# An antibody Fv against a YdhG-like protein

The binder covers a largely helical surface of a YdhG-like domain-containing protein from Bacteroidota. Leucine, isoleucine and phenylalanine side chains form a nonpolar patch there, with acidic residues on its flanks and the target's N-terminal segment nearby. All structures and outcomes described here come from computation, and none from experiment.

Target sequence: MHVIKRLNIKELTVIDFIYKQKGKQHELLLLLHNFITGYDNIQASIKYGIPFYSLTKPICYLNPQKKGGVELVFWNAAKMKKSLPILDMKNRKWMAGITYTDISNLDFELLDEIIQESISADPSIGIKKSSK

Starting Fv: VH: QVQLKQSDAELVKPGASVKISCKASGYNLKFFDSHWVKQKPEQGLDWIGYIKIKYGTTKYNEKFKDKVTLTADKSSSTASMHLNSLTSEDSAVYFCKRELYIFLYWGQGTTLTVSS VL: DILMTQSHKFMSTSVGDRVSITCKASQDVYYGLAWYQQKPGRSPKVLIYSISHRYTGVPDRFTGSGSGTDFTLTISNVQSEDLTDYFCQQSMSYPLTFGVGTKLELK

Binder residues are marked HC (heavy chain) or LC (light chain) and numbered sequentially along each chain, without an antibody numbering scheme. Each variant is built on and compared with the current lead, initially the starting Fv.

## The Phe108 patch and the N-terminus

The first variant changes HC phenylalanine 31 to serine and LC glycine 32 to asparagine. The phenylalanine lies against target Phe35, Phe108, Glu109 and Asp112, while the glycine only grazes target Ile4. The pair is predicted to weaken binding, and no reliable pose emerges. Losing a large ring from a nonpolar patch is a plausible cause, though the asparagine could also contribute.

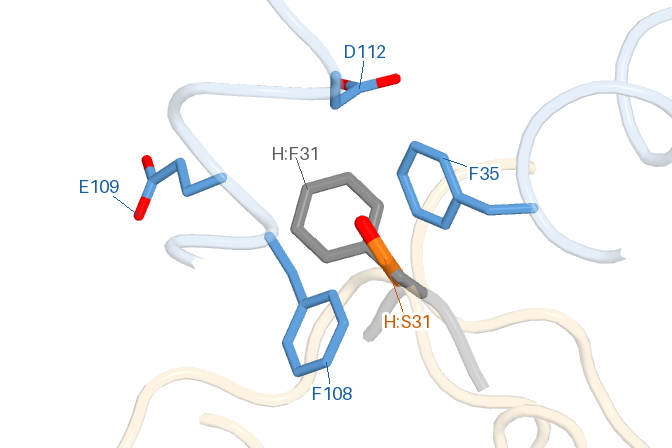
HC phenylalanine 31 to serine, with the old side chain in gray, the new one in orange, and target Phe35, Phe108, Glu109 and Asp112 in blue. Dashes in these pictures mark polar contacts in a single prediction; the discussion ignores those that don't recur across predictions.

LC alanine 34, in contact with target Met1, is mutated to glutamate. Predicted binding is essentially unchanged, so the starting Fv stays. The glutamate still meets Met1, and elsewhere HC Asn28 gains a hydrogen bond to target Glu109. The position seems to tolerate a charge without profiting from it.

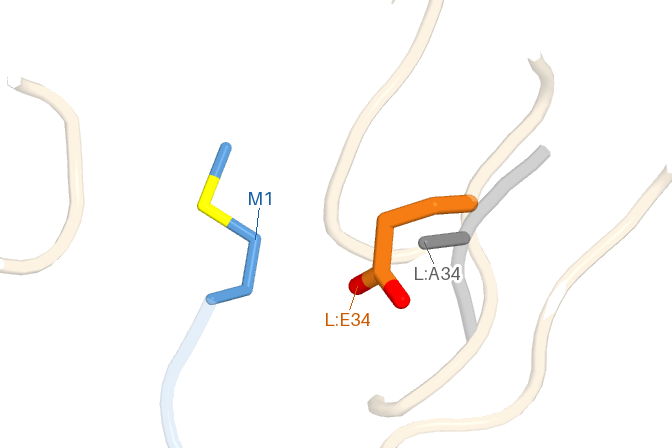
LC alanine 34 to glutamate, beside target Met1.

Three mutations come together: HC phenylalanine 31 to arginine, HC phenylalanine 103 to alanine and LC histidine 53 to serine. Both phenylalanines touch target Phe108, with HC Phe103 also reaching target Leu31 and Ile103, and the histidine rests on target Tyr19 and His26. This variant is predicted to weaken binding greatly, and its placement is uncertain. Arginine could in principle pair with the nearby acids, but removing three rings probably costs too much packing.

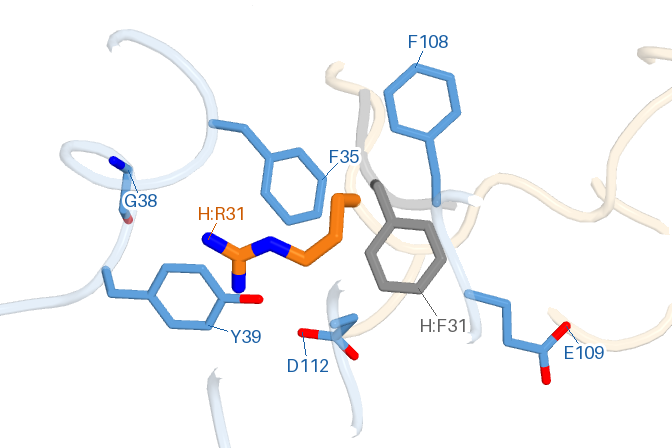
HC phenylalanine 31 to arginine, with target Phe35, Phe108, Glu109 and Asp112.

## The Tyr19 helix and neighboring contacts

In LC CDR1, tyrosine 30 goes to arginine and tyrosine 31 to valine. LC Tyr30 touches target Ile4 and Leu12, while LC Tyr31 lies along target Ile15 and Tyr19 and hydrogen-bonds to Asp16. Binding is predicted to stay about level, and the current lead is kept. The arginine retains Leu12 and the valine retains Tyr19. HC Ile102 picks up target Leu30, while HC Tyr101 loses its hydrogen bond to Tyr19. The Asp16 bond appears dispensable in this combination.

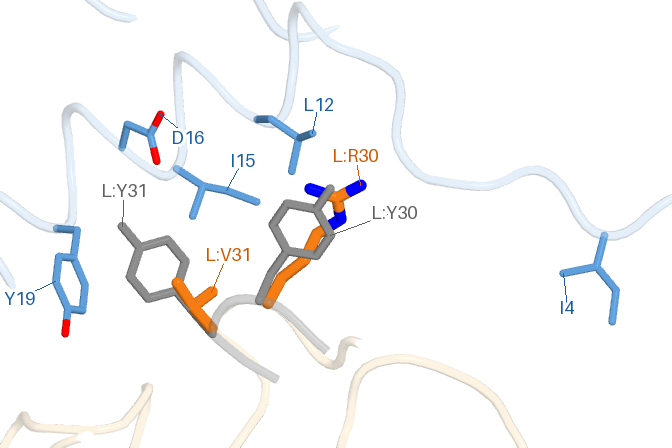
LC tyrosine 30 to arginine and tyrosine 31 to valine, with target Ile4, Leu12, Ile15, Asp16 and Tyr19.

A single mutation, LC tyrosine 31 to glutamate, replaces the same partner of target Ile15, Asp16 and Tyr19. It is predicted to weaken binding, with no dependable pose to inspect. A carboxylate would sit close to acidic Asp16 and offer little of the nonpolar surface that tyrosine or valine presents to Tyr19.

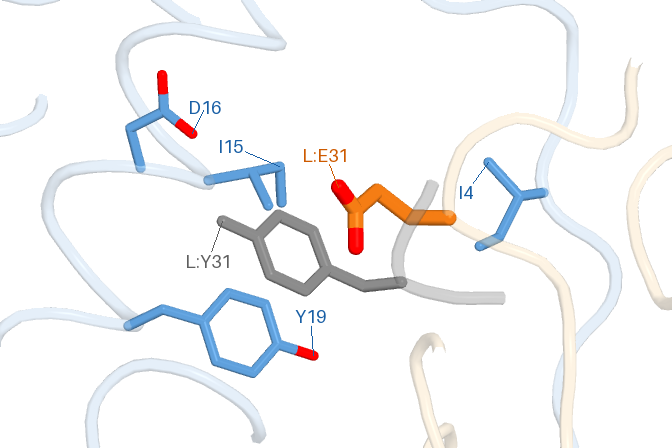
LC tyrosine 31 to glutamate, near target Ile15, Asp16 and Tyr19.

The next variant combines HC lysine 54 to arginine, LC serine 91 to isoleucine and LC tyrosine 94 to leucine. The lysine forms a salt bridge with target Asp112, the serine touches target Met1 and shares a backbone hydrogen bond with Ile4, and the tyrosine meets target Val3. The set is predicted to strengthen binding and becomes the current lead. All these contacts survive, while LC Met92 gains target Leu7 and loses a backbone bond to Lys5. Aliphatic side chains may suit the nonpolar N-terminal residues, but the contacts do not single out a cause.

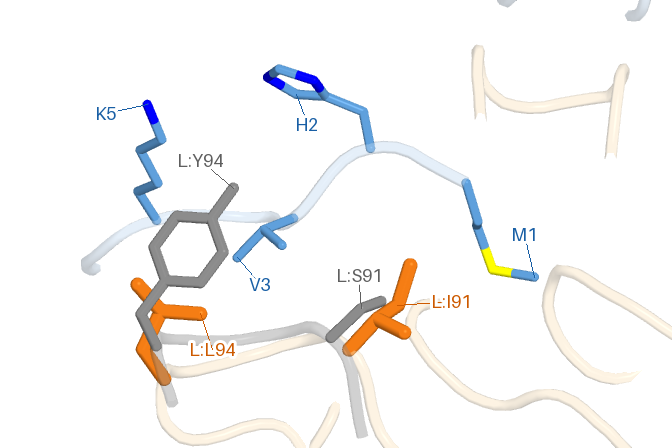
LC serine 91 to isoleucine and tyrosine 94 to leucine, with target Met1, His2, Val3 and Lys5.

LC tyrosine 31 to serine again changes the residue facing target Ile15, Asp16 and Tyr19. The mutation is predicted to weaken binding, and the complex cannot be modelled with confidence. Serine keeps a hydroxyl but is probably too short and polar to cover this helix face.

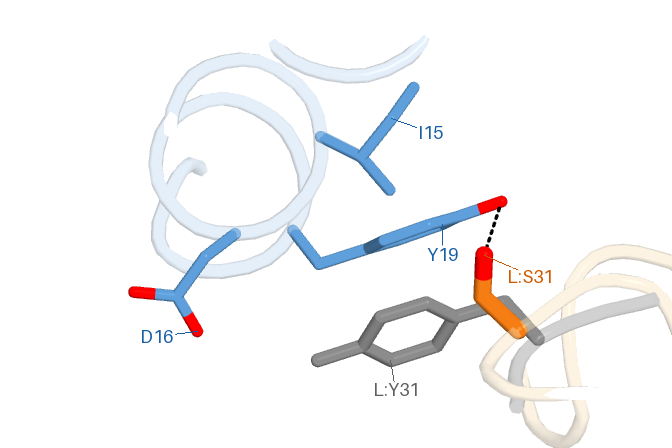
LC tyrosine 31 to serine, near target Ile15, Asp16 and Tyr19.

Another variant joins LC tyrosine 31 to arginine, at that same helix, with HC tyrosine 50 to leucine and LC tyrosine 49 to leucine. HC Tyr50 brushes target Lys5, and the framework residue LC Tyr49 contacts target Met1. Together they are predicted to weaken binding. Neither leucine holds a lasting contact, the arginine only skims Tyr19, and HC Tyr101 loses a backbone bond to Met1. No salt bridge to Asp16 appears, so the added charge seems not to repay the lost packing.

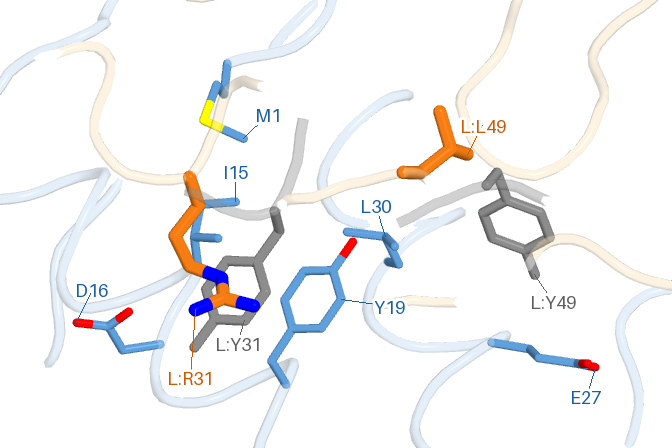
LC tyrosine 31 to arginine and tyrosine 49 to leucine, with target Met1, Asp16, Tyr19 and Leu30.

## The CDR3 loops and the acidic flanks

HC tyrosine 101 to leucine is paired with LC methionine 92 to phenylalanine. In the current lead, the tyrosine touches target His2 and Asn34 and makes the backbone bond to Met1, while the methionine touches target Ile4 and Leu7. Predicted binding hardly moves, and neither mutation is kept. The leucine settles against target Leu30 and Asn34, the phenylalanine makes a backbone bond to Lys5, and LC Ile91 loses Met1. Gains and losses may cancel.

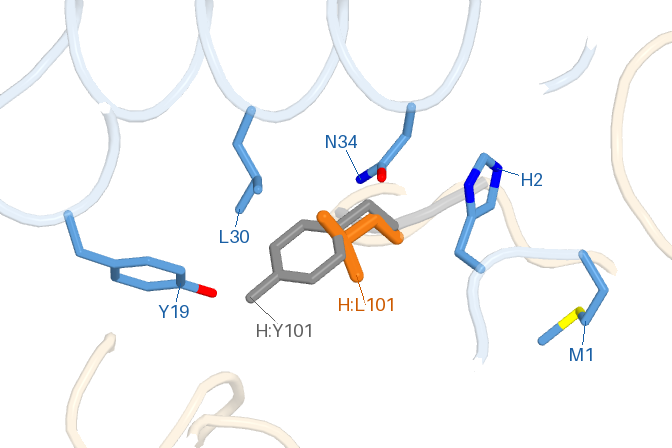
HC tyrosine 101 to leucine, with target Met1, His2, Leu30 and Asn34.

HC lysine 30 to histidine alters the salt-bridge partner of target Glu109, and LC tyrosine 31 to asparagine alters the contact with target Ile15, Asp16 and Tyr19. The combination is predicted to weaken binding sharply and yields no trustworthy pose. Histidine is shorter and mostly uncharged, and asparagine is small and polar, so both flanks may suffer at once.

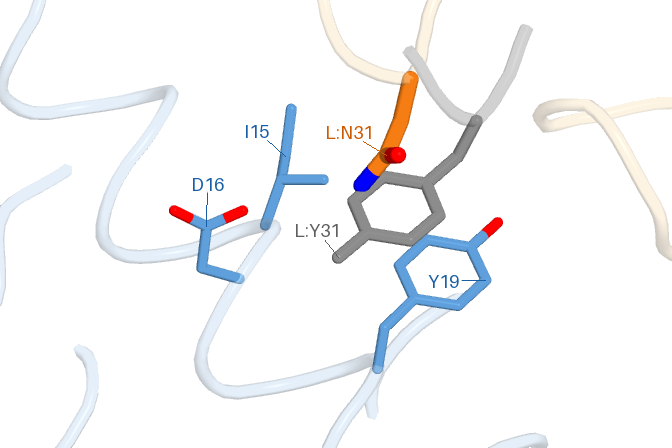
LC tyrosine 31 to asparagine, near target Ile15, Asp16 and Tyr19.

An all-HC variant takes asparagine 28 to phenylalanine, arginine 54 to proline and tyrosine 55 to aspartate. The arginine pairs with target Asp112, whereas the asparagine only lightly contacts target Glu109, and the tyrosine target Gly38 and Tyr39. The trio is predicted to weaken binding. The phenylalanine reaches target Phe108 and HC Tyr27 gains Glu109, but the proline and aspartate make no stable contact, and LC Tyr49 loses Met1. Removing a salt bridge and adding an acid near an acidic surface likely outweigh the new packing.

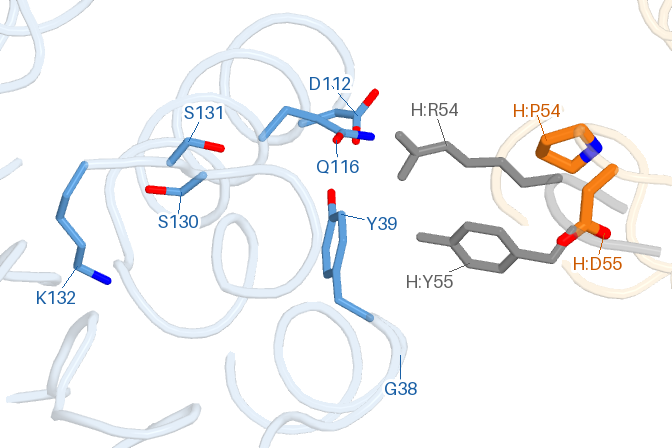
HC arginine 54 to proline and tyrosine 55 to aspartate, with target Gly38, Tyr39 and Asp112.

## HC CDR3 and the Leu31 helix

HC tyrosine 55 to phenylalanine comes with HC phenylalanine 103 to leucine. The former position grazes target Gly38 and Tyr39, and the latter sits among target Leu31, Ile103 and Phe108. No real change in binding is predicted, so the current lead stands. The new phenylalanine still brushes Gly38, and the leucine keeps Leu31 and Phe108 but not Ile103. This pocket appears to accept a bulky aliphatic group in place of a ring.

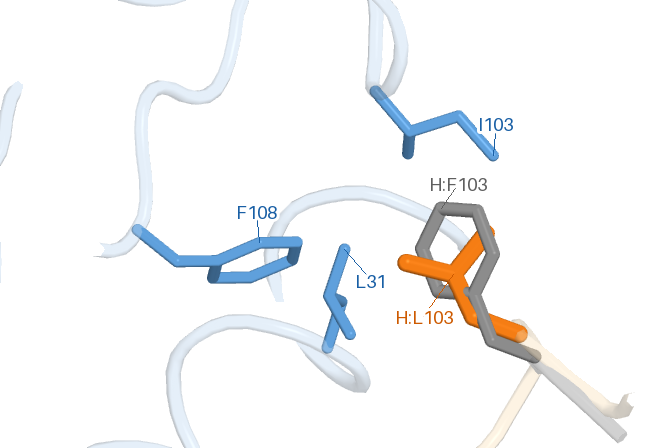
HC phenylalanine 103 to leucine, with target Leu31, Ile103 and Phe108.

HC isoleucine 102, which contacts target Glu27, Leu31 and Ile103, is changed to proline. This is predicted to strengthen binding, and the variant takes over as the current lead. The proline lies against target Leu30 and Leu31. Next to it, HC Tyr101 trades side-chain packing with Asn34 for a backbone hydrogen bond to that residue, and both it and LC Tyr49 let go of Met1. Proline restricts the backbone and may hold the loop in a shape that fits this helix.

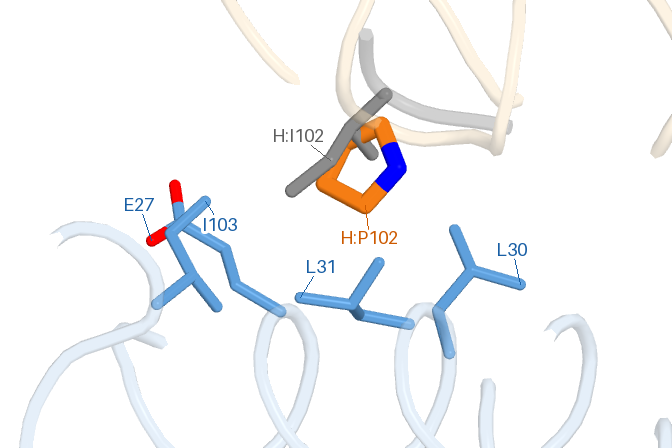
HC isoleucine 102 to proline, with target Glu27, Leu30, Leu31 and Ile103.

HC tyrosine 101 to leucine returns, now with LC tyrosine 30 to phenylalanine. HC Tyr101 makes the backbone bond to target Asn34, and LC Tyr30 touches target Leu12. The pair is predicted to strengthen binding and is carried forward. The leucine keeps the bond and adds contact with target Leu30, while the phenylalanine stays on Leu12. Since the earlier variant with this leucine was neutral, the gain may depend on the neighboring proline or on the different accompanying mutation.

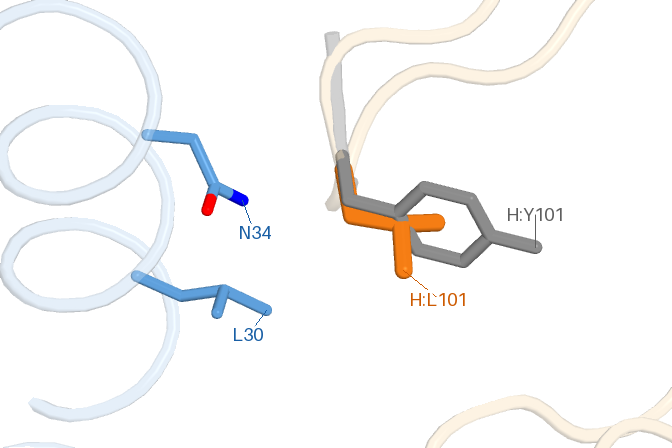
HC tyrosine 101 to leucine, with target Leu30 and Asn34.

HC asparagine 28 to phenylalanine is tried with HC phenylalanine 31 to alanine and HC leucine 100 to tryptophan. The asparagine grazes target Glu109, HC Phe31 covers target Phe35, Phe108, Glu109 and Asp112, and the leucine nestles among target Leu31, Asn34, Phe35 and Phe108. This variant is predicted to weaken binding substantially and is dropped. The tryptophan keeps the leucine's partners and bonds to the Leu31 backbone, the new phenylalanine reaches Phe108, and HC Tyr55 gains target Asp40. However, the alanine retains only Phe35, HC Lys30 loses its salt bridge, and HC Phe32 leaves Phe108. Added bulk seems unable to replace the original fit of HC CDR1.

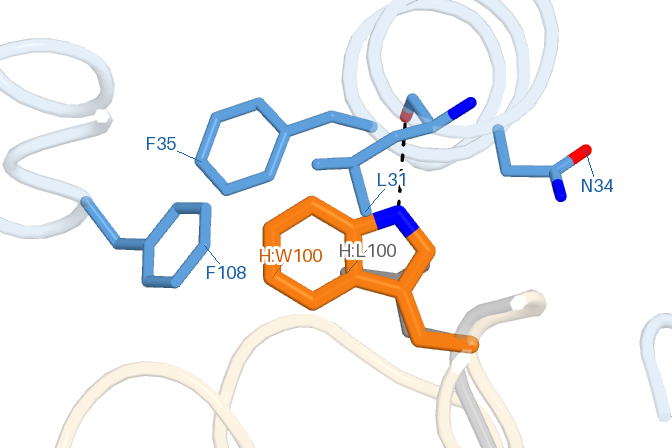
HC leucine 100 to tryptophan, with target Leu31, Asn34, Phe35 and Phe108.

## The interface as a whole

The best design carries HC Arg54, Leu101 and Pro102 with LC Phe30, Ile91 and Leu94. It is predicted to bind far more strongly than the starting Fv, with a confidently modelled interface.

Final Fv: VH: QVQLKQSDAELVKPGASVKISCKASGYNLKFFDSHWVKQKPEQGLDWIGYIKIRYGTTKYNEKFKDKVTLTADKSSSTASMHLNSLTSEDSAVYFCKRELLPFLYWGQGTTLTVSS VL: DILMTQSHKFMSTSVGDRVSITCKASQDVFYGLAWYQQKPGRSPKVLIYSISHRYTGVPDRFTGSGSGTDFTLTISNVQSEDLTDYFCQQIMSLPLTFGVGTKLELK

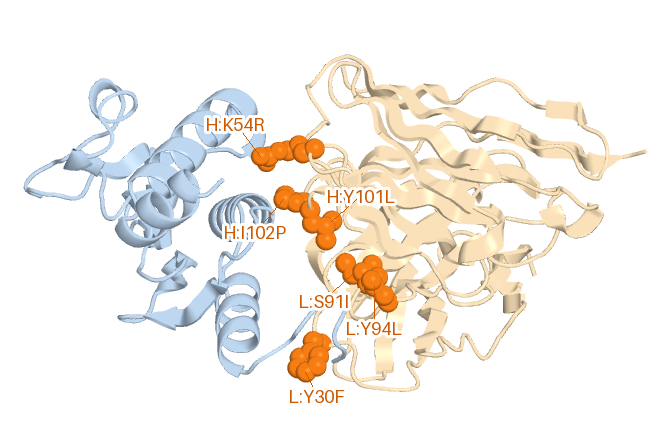
The final complex, with the target in pale blue, the binder in pale orange and side chains that differ from the start as orange spheres.

The predictions favor nonpolar coverage of target Leu30, Leu31, Phe35 and Phe108. HC CDR3 supplies it through Leu100, Leu101, Pro102 and a phenylalanine or leucine at 103, with the proline the only gain isolated by a single mutation. HC Phe31 completes the patch. Every variant replacing it fares worse, although each also carries other mutations.

On one flank, the predictions favor long, positive side chains at HC 30 and 54, facing target Glu109 and Asp112. On the other, they favor a nonpolar contact with target Leu12 at LC 30 and tyrosine at LC 31 against target Ile15, Asp16 and Tyr19, with valine tolerated in one combination. They argue against small polar or charged residues at LC 31, against stripping rings from the nonpolar patch, and against giving up either salt bridge.